# Side-chain replacements in a nanobody against TOM20

Our target was the mitochondrial import receptor subunit TOM20 homolog.

Target sequence: MIGLPDLKDVEAVQKFFLEEVQLGEELLARGDYEKGVDHLSNAVSVCGQPQQLLQVLQQTLPHPVFQMLIQRLPAVRQRFLAGMTAQNLVEDDVE

Starting nanobody, numbered sequentially rather than by an antibody scheme: QVQLVESGGGLVQTGDSLRLSCAASGRSLSEFYVGWFRQAPGKERELVAAILGRINLPYYADFAKGRFTISRDNAKNMLYLRMSSLKPEDTAVYYCAAKEYGTRGFGAKNFGYWGQGTQVTVSS

The two are predicted to dock like this:
Amino acid sequence: MIGLPDLKDVEAVQKFFLEEVQLGEELLARGDYEKGVDHLSNAVSVCGQPQQLLQVLQQTLPHPVFQMLIQRLPAVRQRFLAGMTAQNLVEDDVE
Amino acid sequence: QVQLVESGGGLVQTGDSLRLSCAASGRSLSEFYVGWFRQAPGKERELVAAILGRINLPYYADFAKGRFTISRDNAKNMLYLRMSSLKPEDTAVYYCAAKEYGTRGFGAKNFGYWGQGTQVTVSS
């Protein structure tokens, strides 16, 4: 499990988002694209405006890395949905 | 060590735009996570925007999304915050801040280098 934050806690979600982007960026810088993309996809999955984030990532990441991210997103989002169901938050998400 | 100096604050009207600048010296901003915080009277410092690493990914607090733009010019060693559609609730002292790579967290206590702050006041 990826240590899902309390999704009703705006500060916890913000902290999780920033930490996942930080770790993803550091892994990409070391050449660990698989793990880096996993963490960036976690960040996209909790983001309130994922389309804006994806547009920026497309402009800042090498194209093959961005394609890896796009390929990972459905599975990661499905795992987050399962975690949201365990937290009983699916219907109440206004983020 | 890095020194940070903000400028560009002032008194503006609701709906106006303003650009804050942060000049860095001593070390390159490319060596840091960098961002802007603000502090309104009687409130804690809160993150406004940050650049999340070497990939130049911007992050914005919810109140800033769509209205504020953070950017960095590594050649000039400058960090910027362009603010548009300003509201009275944006009134605060705005701080430029930096933290070393490899350290976790993006709260105010996690940043080790700070500017003196620049006042932004938005009138009705």
């Amino acid at each position: 499990m990826i240590g899902l934050p309390d999704l009703k806690d705006v500060e916890a979600v913000q902290k999780f988002f920033l930490e996942e982007v930080q770790l993803g960026e550091e892994l990409l810088a070391r050449g660990d694209y698989e793990k880096g993309v996993d963490h960036l996809s976690n960040a996209v999955s909790v983001c309130g405006q994922p389309q804006q984030l994806l547009q920026v990532l497309q402009q800042t990441l090498p194209h093959p890395v961005f394609q890896m991210l796009i390929q990972r997103l459905p599975a990661v989002r499905q795992r987050f949905l399962a975690g949201m169901t365990a937290q009983n938050l699916v219907e109440d998400d206004v983020e | 060590q890095v020194q940070l100096v903000e400028s560009g604050g002032g008194l503006v009207q609701t709906g106006d735009s303003l650009r804050l600048s942060c000049a860095a010296s001593g070390r390159s901003l490319s060596e840091f996570y960098v961002g802007w915080f603000r502090q309104a009277p009687g409130k804690e410092r809160e993150l406004v925007a940050a650049i999340l690493g070497r990939i130049n990914l911007p992050y914005y607090a919810d109140f800033a999304k769509g209205r504020f733009t953070i950017s960095r010019d590594n050649a000039k060693n400058m960090l910027y915050l362009r603010m548009s559609s300003l509201k009275p609730e944006d009134t605060a002292v705005y701080y430029c801040a930096a933290k070393e790579y490899g350290t976790r967290g993006f709260g105010a206590k996690n940043f080790g280098y700070w500017g003196q702050g620049t006042q932004v006041t938005v009138s009705s």

Nothing here comes from a binding experiment; every structure and effect is a prediction.

## Trial 1: G105L

We began with G105L in the binder's CDR3, and predicted affinity decreased. The glycine had only grazed target E19 and Q22, and the leucine variant could not be placed reliably on the target. Perhaps the loop needed glycine's small size or flexibility. We kept the starting design as the parent.

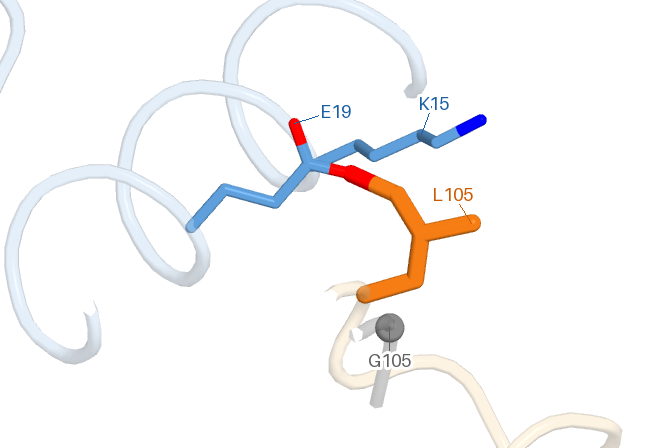
G105L near target K15 and E19, with the old side chain gray, the new one orange and target residues blue. Only one of the repeated predictions is pictured each time, with dashes for its possible hydrogen bonds; only those that persist from model to model count as bonds in the text.

## Trial 2: Y33H/Y59W/F106S

Y33H/Y59W/F106S was predicted to impair binding. In the parent, Y33 in CDR1 lay against target Q22, and F106 in CDR3 against L18 and Q22. Y59 in CDR2 covered target Q14, F17 and L18, and hydrogen-bonded to Q14. With all three aromatics replaced, no dependable pose emerged, and we could not single out a cause.

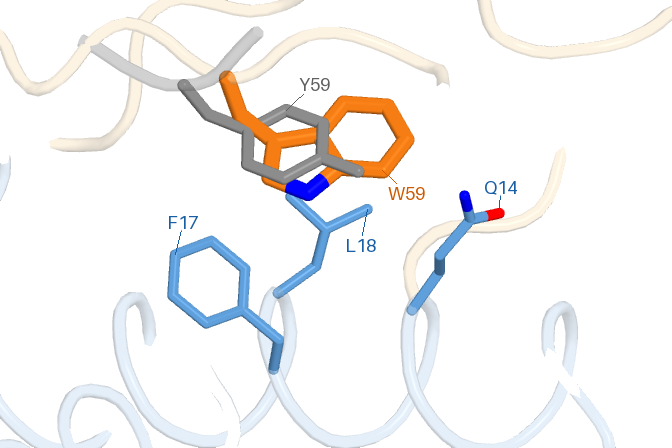
Y59W beside target Q14, F17 and L18.

## Trial 3: I55T/P58D/G102P

With I55T/P58D/G102P, predicted affinity decreased. In CDR2, I55 had skimmed target E25, T60 and L61, while P58 had no lasting contact. In CDR3, the G102 backbone had hydrogen-bonded to target E26. Proline restricts the backbone and lacks an amide hydrogen, so it may have upset that bond, but the variant's pose was too uncertain to tell.

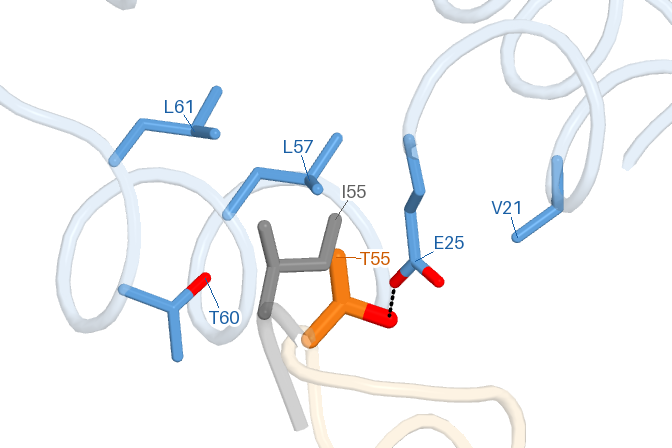
I55T among target V21, E25, L57, T60 and L61.

## Trial 4: R54Y/G102S/T103D

R54Y/G102S/T103D was predicted to impair binding. Binder R54 had held target E25 through packing, a backbone hydrogen bond and a salt bridge, while the backbones of G102 and T103 bonded to target E26 and Q22, respectively. The variant had no trustworthy pose. Removing a positive charge and adding a negative one plausibly suited this acidic stretch poorly.

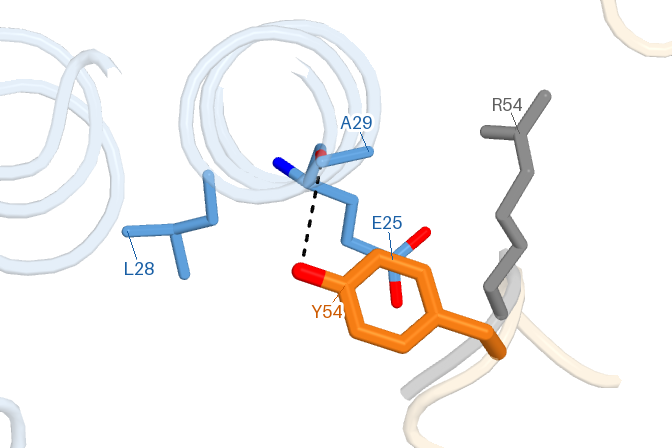
R54Y next to target E25, L28 and A29.

## Trial 5: I55G/Y59H/R104Y

Predicted affinity decreased for I55G/Y59H/R104Y. Binder I55 and R104 had been marginal contacts, the latter near target Q22, L23 and E26. Histidine at 59 offered a smaller, more polar ring to target F17 and L18, which may have mattered, though the variant's placement was unresolved.

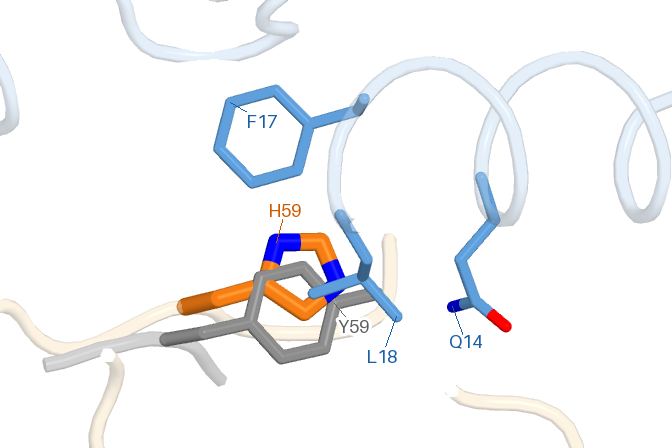
Y59H facing target Q14, F17 and L18.

## Trial 6: L52N

L52N, a single replacement in CDR2, was predicted to impair binding. The leucine had rested on target L18 and V21, and with asparagine there was no convincing pose. The likely lesson was that a polar amide makes a poor partner for those two hydrocarbon side chains.

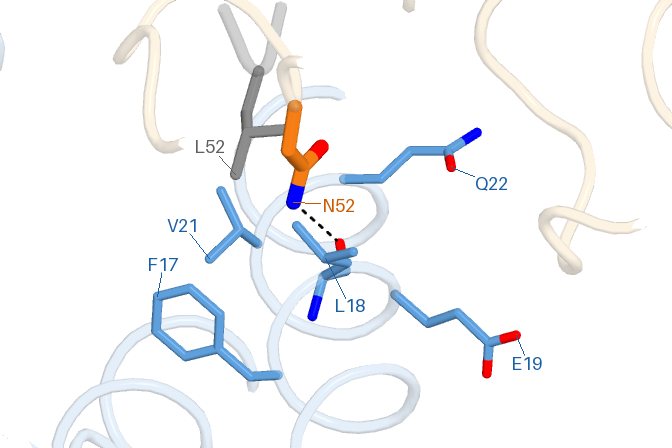
L52N with target F17, L18, E19, V21 and Q22.

## Trial 7: Y59W

Next came Y59W alone, and predicted affinity increased. Tryptophan gave up the hydrogen bond to target Q14 but still covered Q14, F17 and L18, and binder R54 gained contact with target A29. The broader ring probably buried this largely hydrophobic patch better. Looking back, that pointed to Y33H, F106S or both as the trouble in trial 2. This variant became the parent.

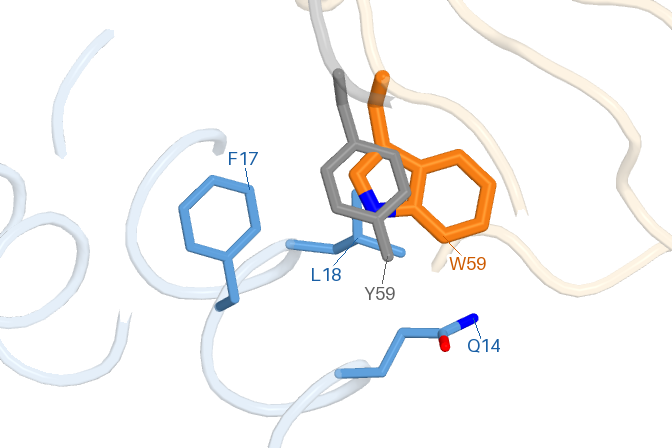
Y59W against target Q14, F17 and L18.

## Trial 8: Y33S/G53Y/K99L

Y33S/G53Y/K99L was predicted to impair binding severely. In this parent, Y33 lay against target Q22 and E26, and hydrogen-bonded to E25, E26 and the Q22 backbone. Binder G53 and K99 only brushed target E25 and Q22, respectively. No reliable pose remained. Serine was probably too short to stand in for Y33, though the other two replacements may have contributed.

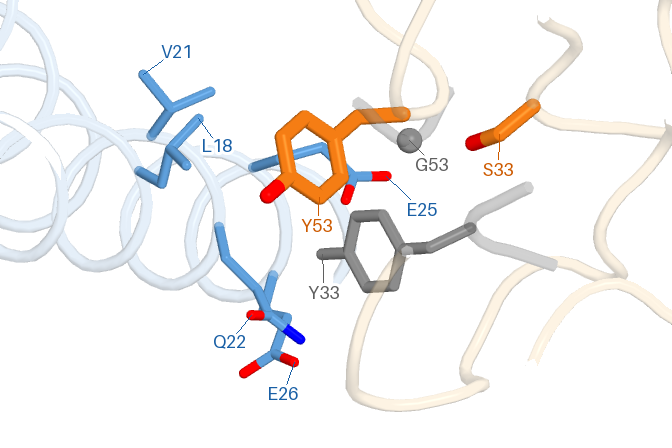
G53Y and Y33S around target L18, V21, Q22, E25 and E26.

## Trial 9: L57Y

With L57Y in the binder's CDR2, predicted affinity increased sharply. Leucine had touched target V21, L53 and V56; tyrosine kept L53 and V56, left V21, and reached F17 and Q52. Its longer ring seemed to bridge two helical stretches of the target more fully.

Elsewhere, binder I55 shifted from target E25 to target L57, binder K99 gained a hydrogen bond to Q22, and binder R54 lost contact with A29. The parent now carried L57Y/Y59W.

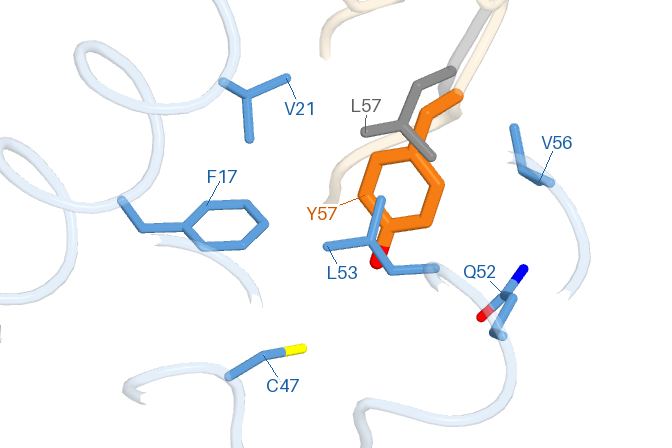
L57Y among target F17, V21, C47, Q52, L53 and V56.

## Trial 10: Y57N/R104K/F106M

Y57N/R104K/F106M was predicted to impair binding greatly, and it left no credible pose. R104 had been peripheral, but the other replacements removed binder rings from target F17, Q52, L53 and V56, and from L18 and Q22. A small polar residue at 57 was a reasonable suspect, although it was not tested alone.

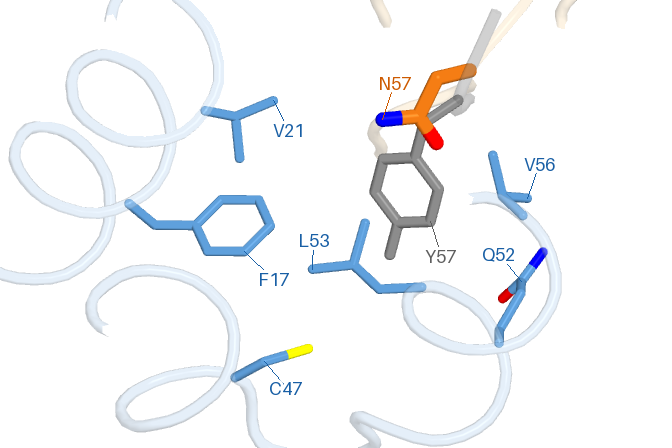
Y57N, laid onto the parent's pose, with target F17, V21, C47, Q52, L53 and V56.

## Trial 11: L52V/K99N/R104W

Predicted affinity decreased steeply with L52V/K99N/R104W. Valine shortened the side chain facing target L18 and V21, asparagine shortened the one bonded to Q22, and tryptophan added bulk near E19 and L23. Any of these could have mattered, since the variant's position on the target was unclear.

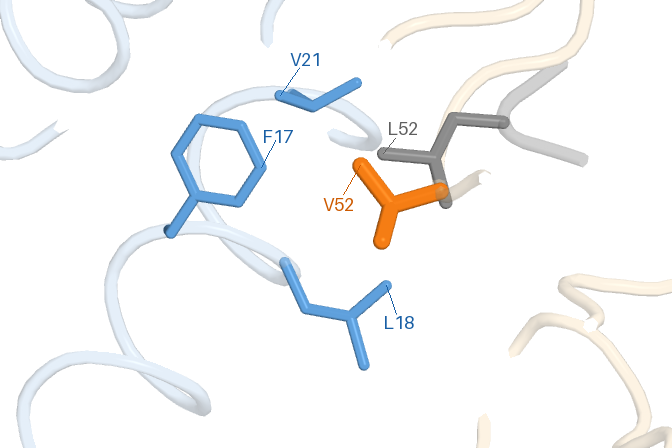
L52V opposite target F17, L18 and V21.

## Trial 12: G53P

G53P was predicted to impair binding. Proline, like glycine, made only glancing contact with target E25, but the neighboring binder R54 lost its salt bridge to E25. The stiffer backbone may have repositioned the arginine without offering anything in return.

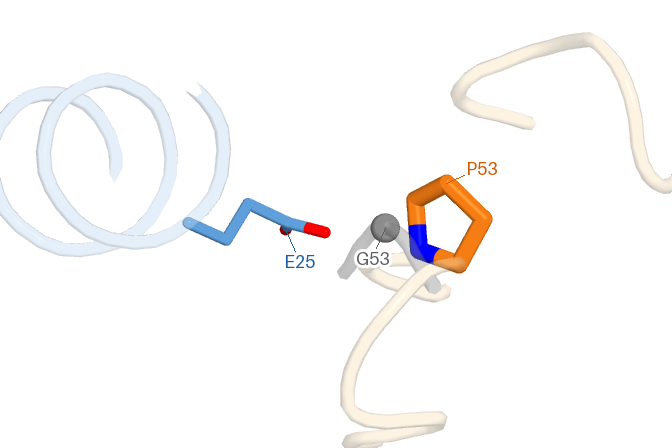
G53P beside target E25.

## Trial 13: L52F

For L52F, predicted affinity decreased substantially. Phenylalanine kept target L18 and V21 and added Q22. Binder R54 regained A29, and binder I55 gained packing and a backbone hydrogen bond with E25. However, the R54 salt bridge to E25 and the K99 hydrogen bond to Q22 both disappeared. The ring may have crowded its neighbors, though the contacts did not fully explain so large a drop.

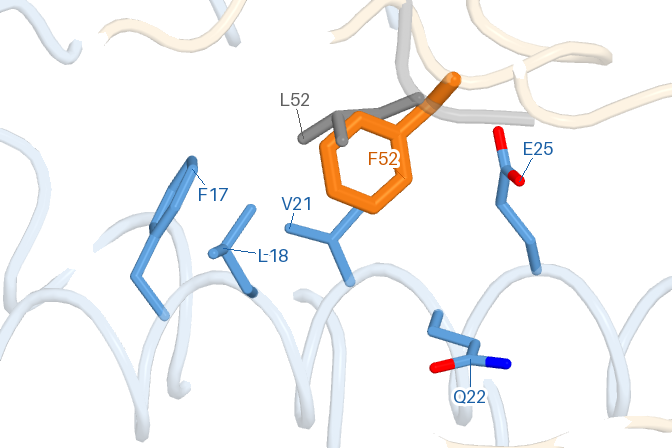
L52F with target F17, L18, V21, Q22 and E25.

## Trial 14: L52F/I55L/P58R

L52F/I55L/P58R was predicted to improve binding. F52 now spanned target L18, V21, Q22 and E25. Binder L55 kept the contact with target L57, and added packing on E25 and a backbone hydrogen bond to T60. R58 found no steady partner, where proline had grazed target Q52. Binder Y33 and R54 gained packing on E25 and A29, respectively.

The R54 salt bridge was lost here too, but K99 kept its bond. So I55L, P58R or both turned the predicted effect around, perhaps by letting the loop accommodate the ring. All three went into the parent.

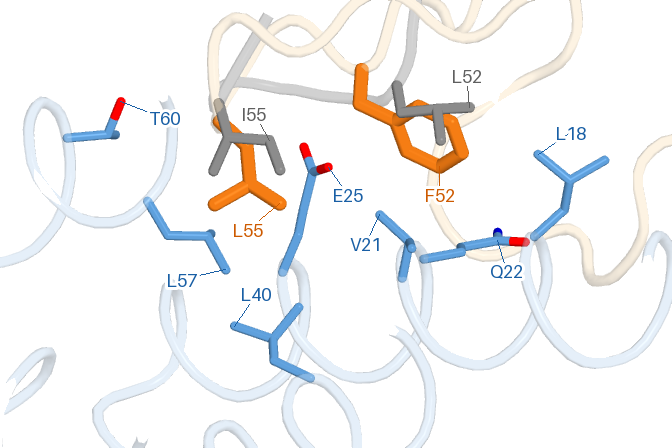
I55L and L52F among target L18, V21, Q22, E25, L40, L57 and T60.

## Trial 15: Y57E/G102F/R104F

Y57E/G102F/R104F was predicted to impair binding heavily, with no well-defined pose. Binder Y57 had covered target F17, L53 and V56, an unpromising place to bury a charge. Phenylalanines also replaced G102, whose backbone bonded to target E26, and R104, which leaned on target L23. We could not separate these effects.

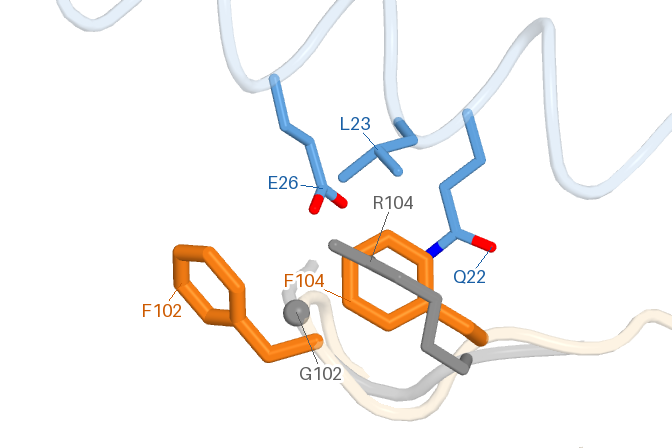
R104F and G102F, laid onto the parent's pose, near target Q22, L23 and E26.

## Trial 16: G53P/N56G/T103V

With G53P/N56G/T103V, predicted affinity increased. P53 packed against target E25, where glycine had no stable contact. G56 gave up asparagine's faint contacts with target V56 and T60, V103 preserved the backbone hydrogen bond to Q22, and binder L55 lost its bond to T60.

Unlike in trial 12, the parent had no R54 salt bridge to lose, which may have made proline acceptable. No single replacement could take the credit, and we kept all three.

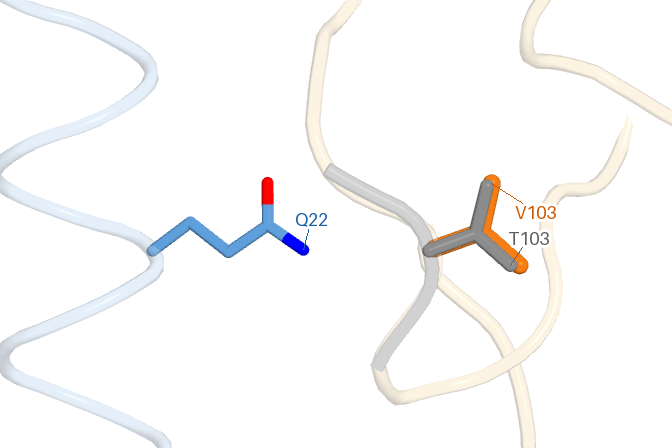
T103V beside target Q22.

## What this target asks of a binder

The best design came from trial 16 and carried L52F/G53P/I55L/N56G/L57Y/P58R/Y59W/T103V. Its modelled interface was confident, and its predicted affinity was far above that of the start.

Final sequence: QVQLVESGGGLVQTGDSLRLSCAASGRSLSEFYVGWFRQAPGKERELVAAIFPRLGYRWYADFAKGRFTISRDNAKNMLYLRMSSLKPEDTAVYYCAAKEYGVRGFGAKNFGYWGQGTQVTVSS

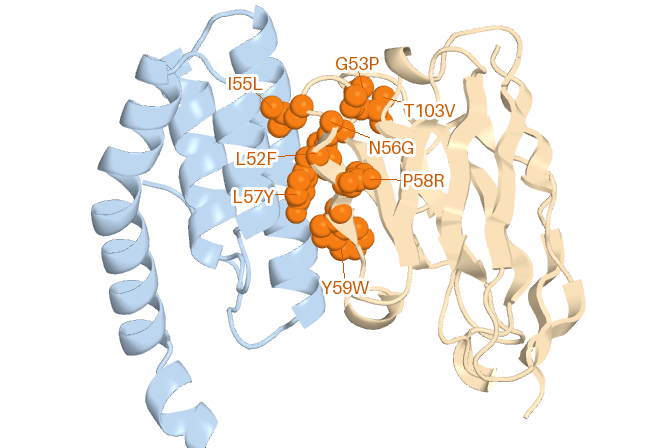
The whole final complex, with the target pale blue, the binder pale orange and side chains that differ from the start as orange spheres.

Above all, the predictions favored large aromatics in CDR2: tyrosine at binder 57 against target F17, L53 and V56, and tryptophan at 59 over Q14, F17 and L18. Each improved predicted binding on its own. Binder 52 called for a hydrophobic side chain against target L18 and V21, with phenylalanine favored only alongside I55L/P58R. Proline at 53 likewise depended on its surroundings.

Around target Q22, E25 and E26, the favored designs kept binder Y33, K99 and F106, plus backbone hydrogen bonds from R54, G102 and position 103. The R54 salt bridge proved dispensable in the models, while binder R104 ended up forming one with target E19.

The predictions argued against asparagine at 52 and leucine in place of G105. More tentatively, since these came only in combinations, they disfavored small polar or acidic residues at 57, shrinking the rings at 33, 59 and 106, and replacing G102.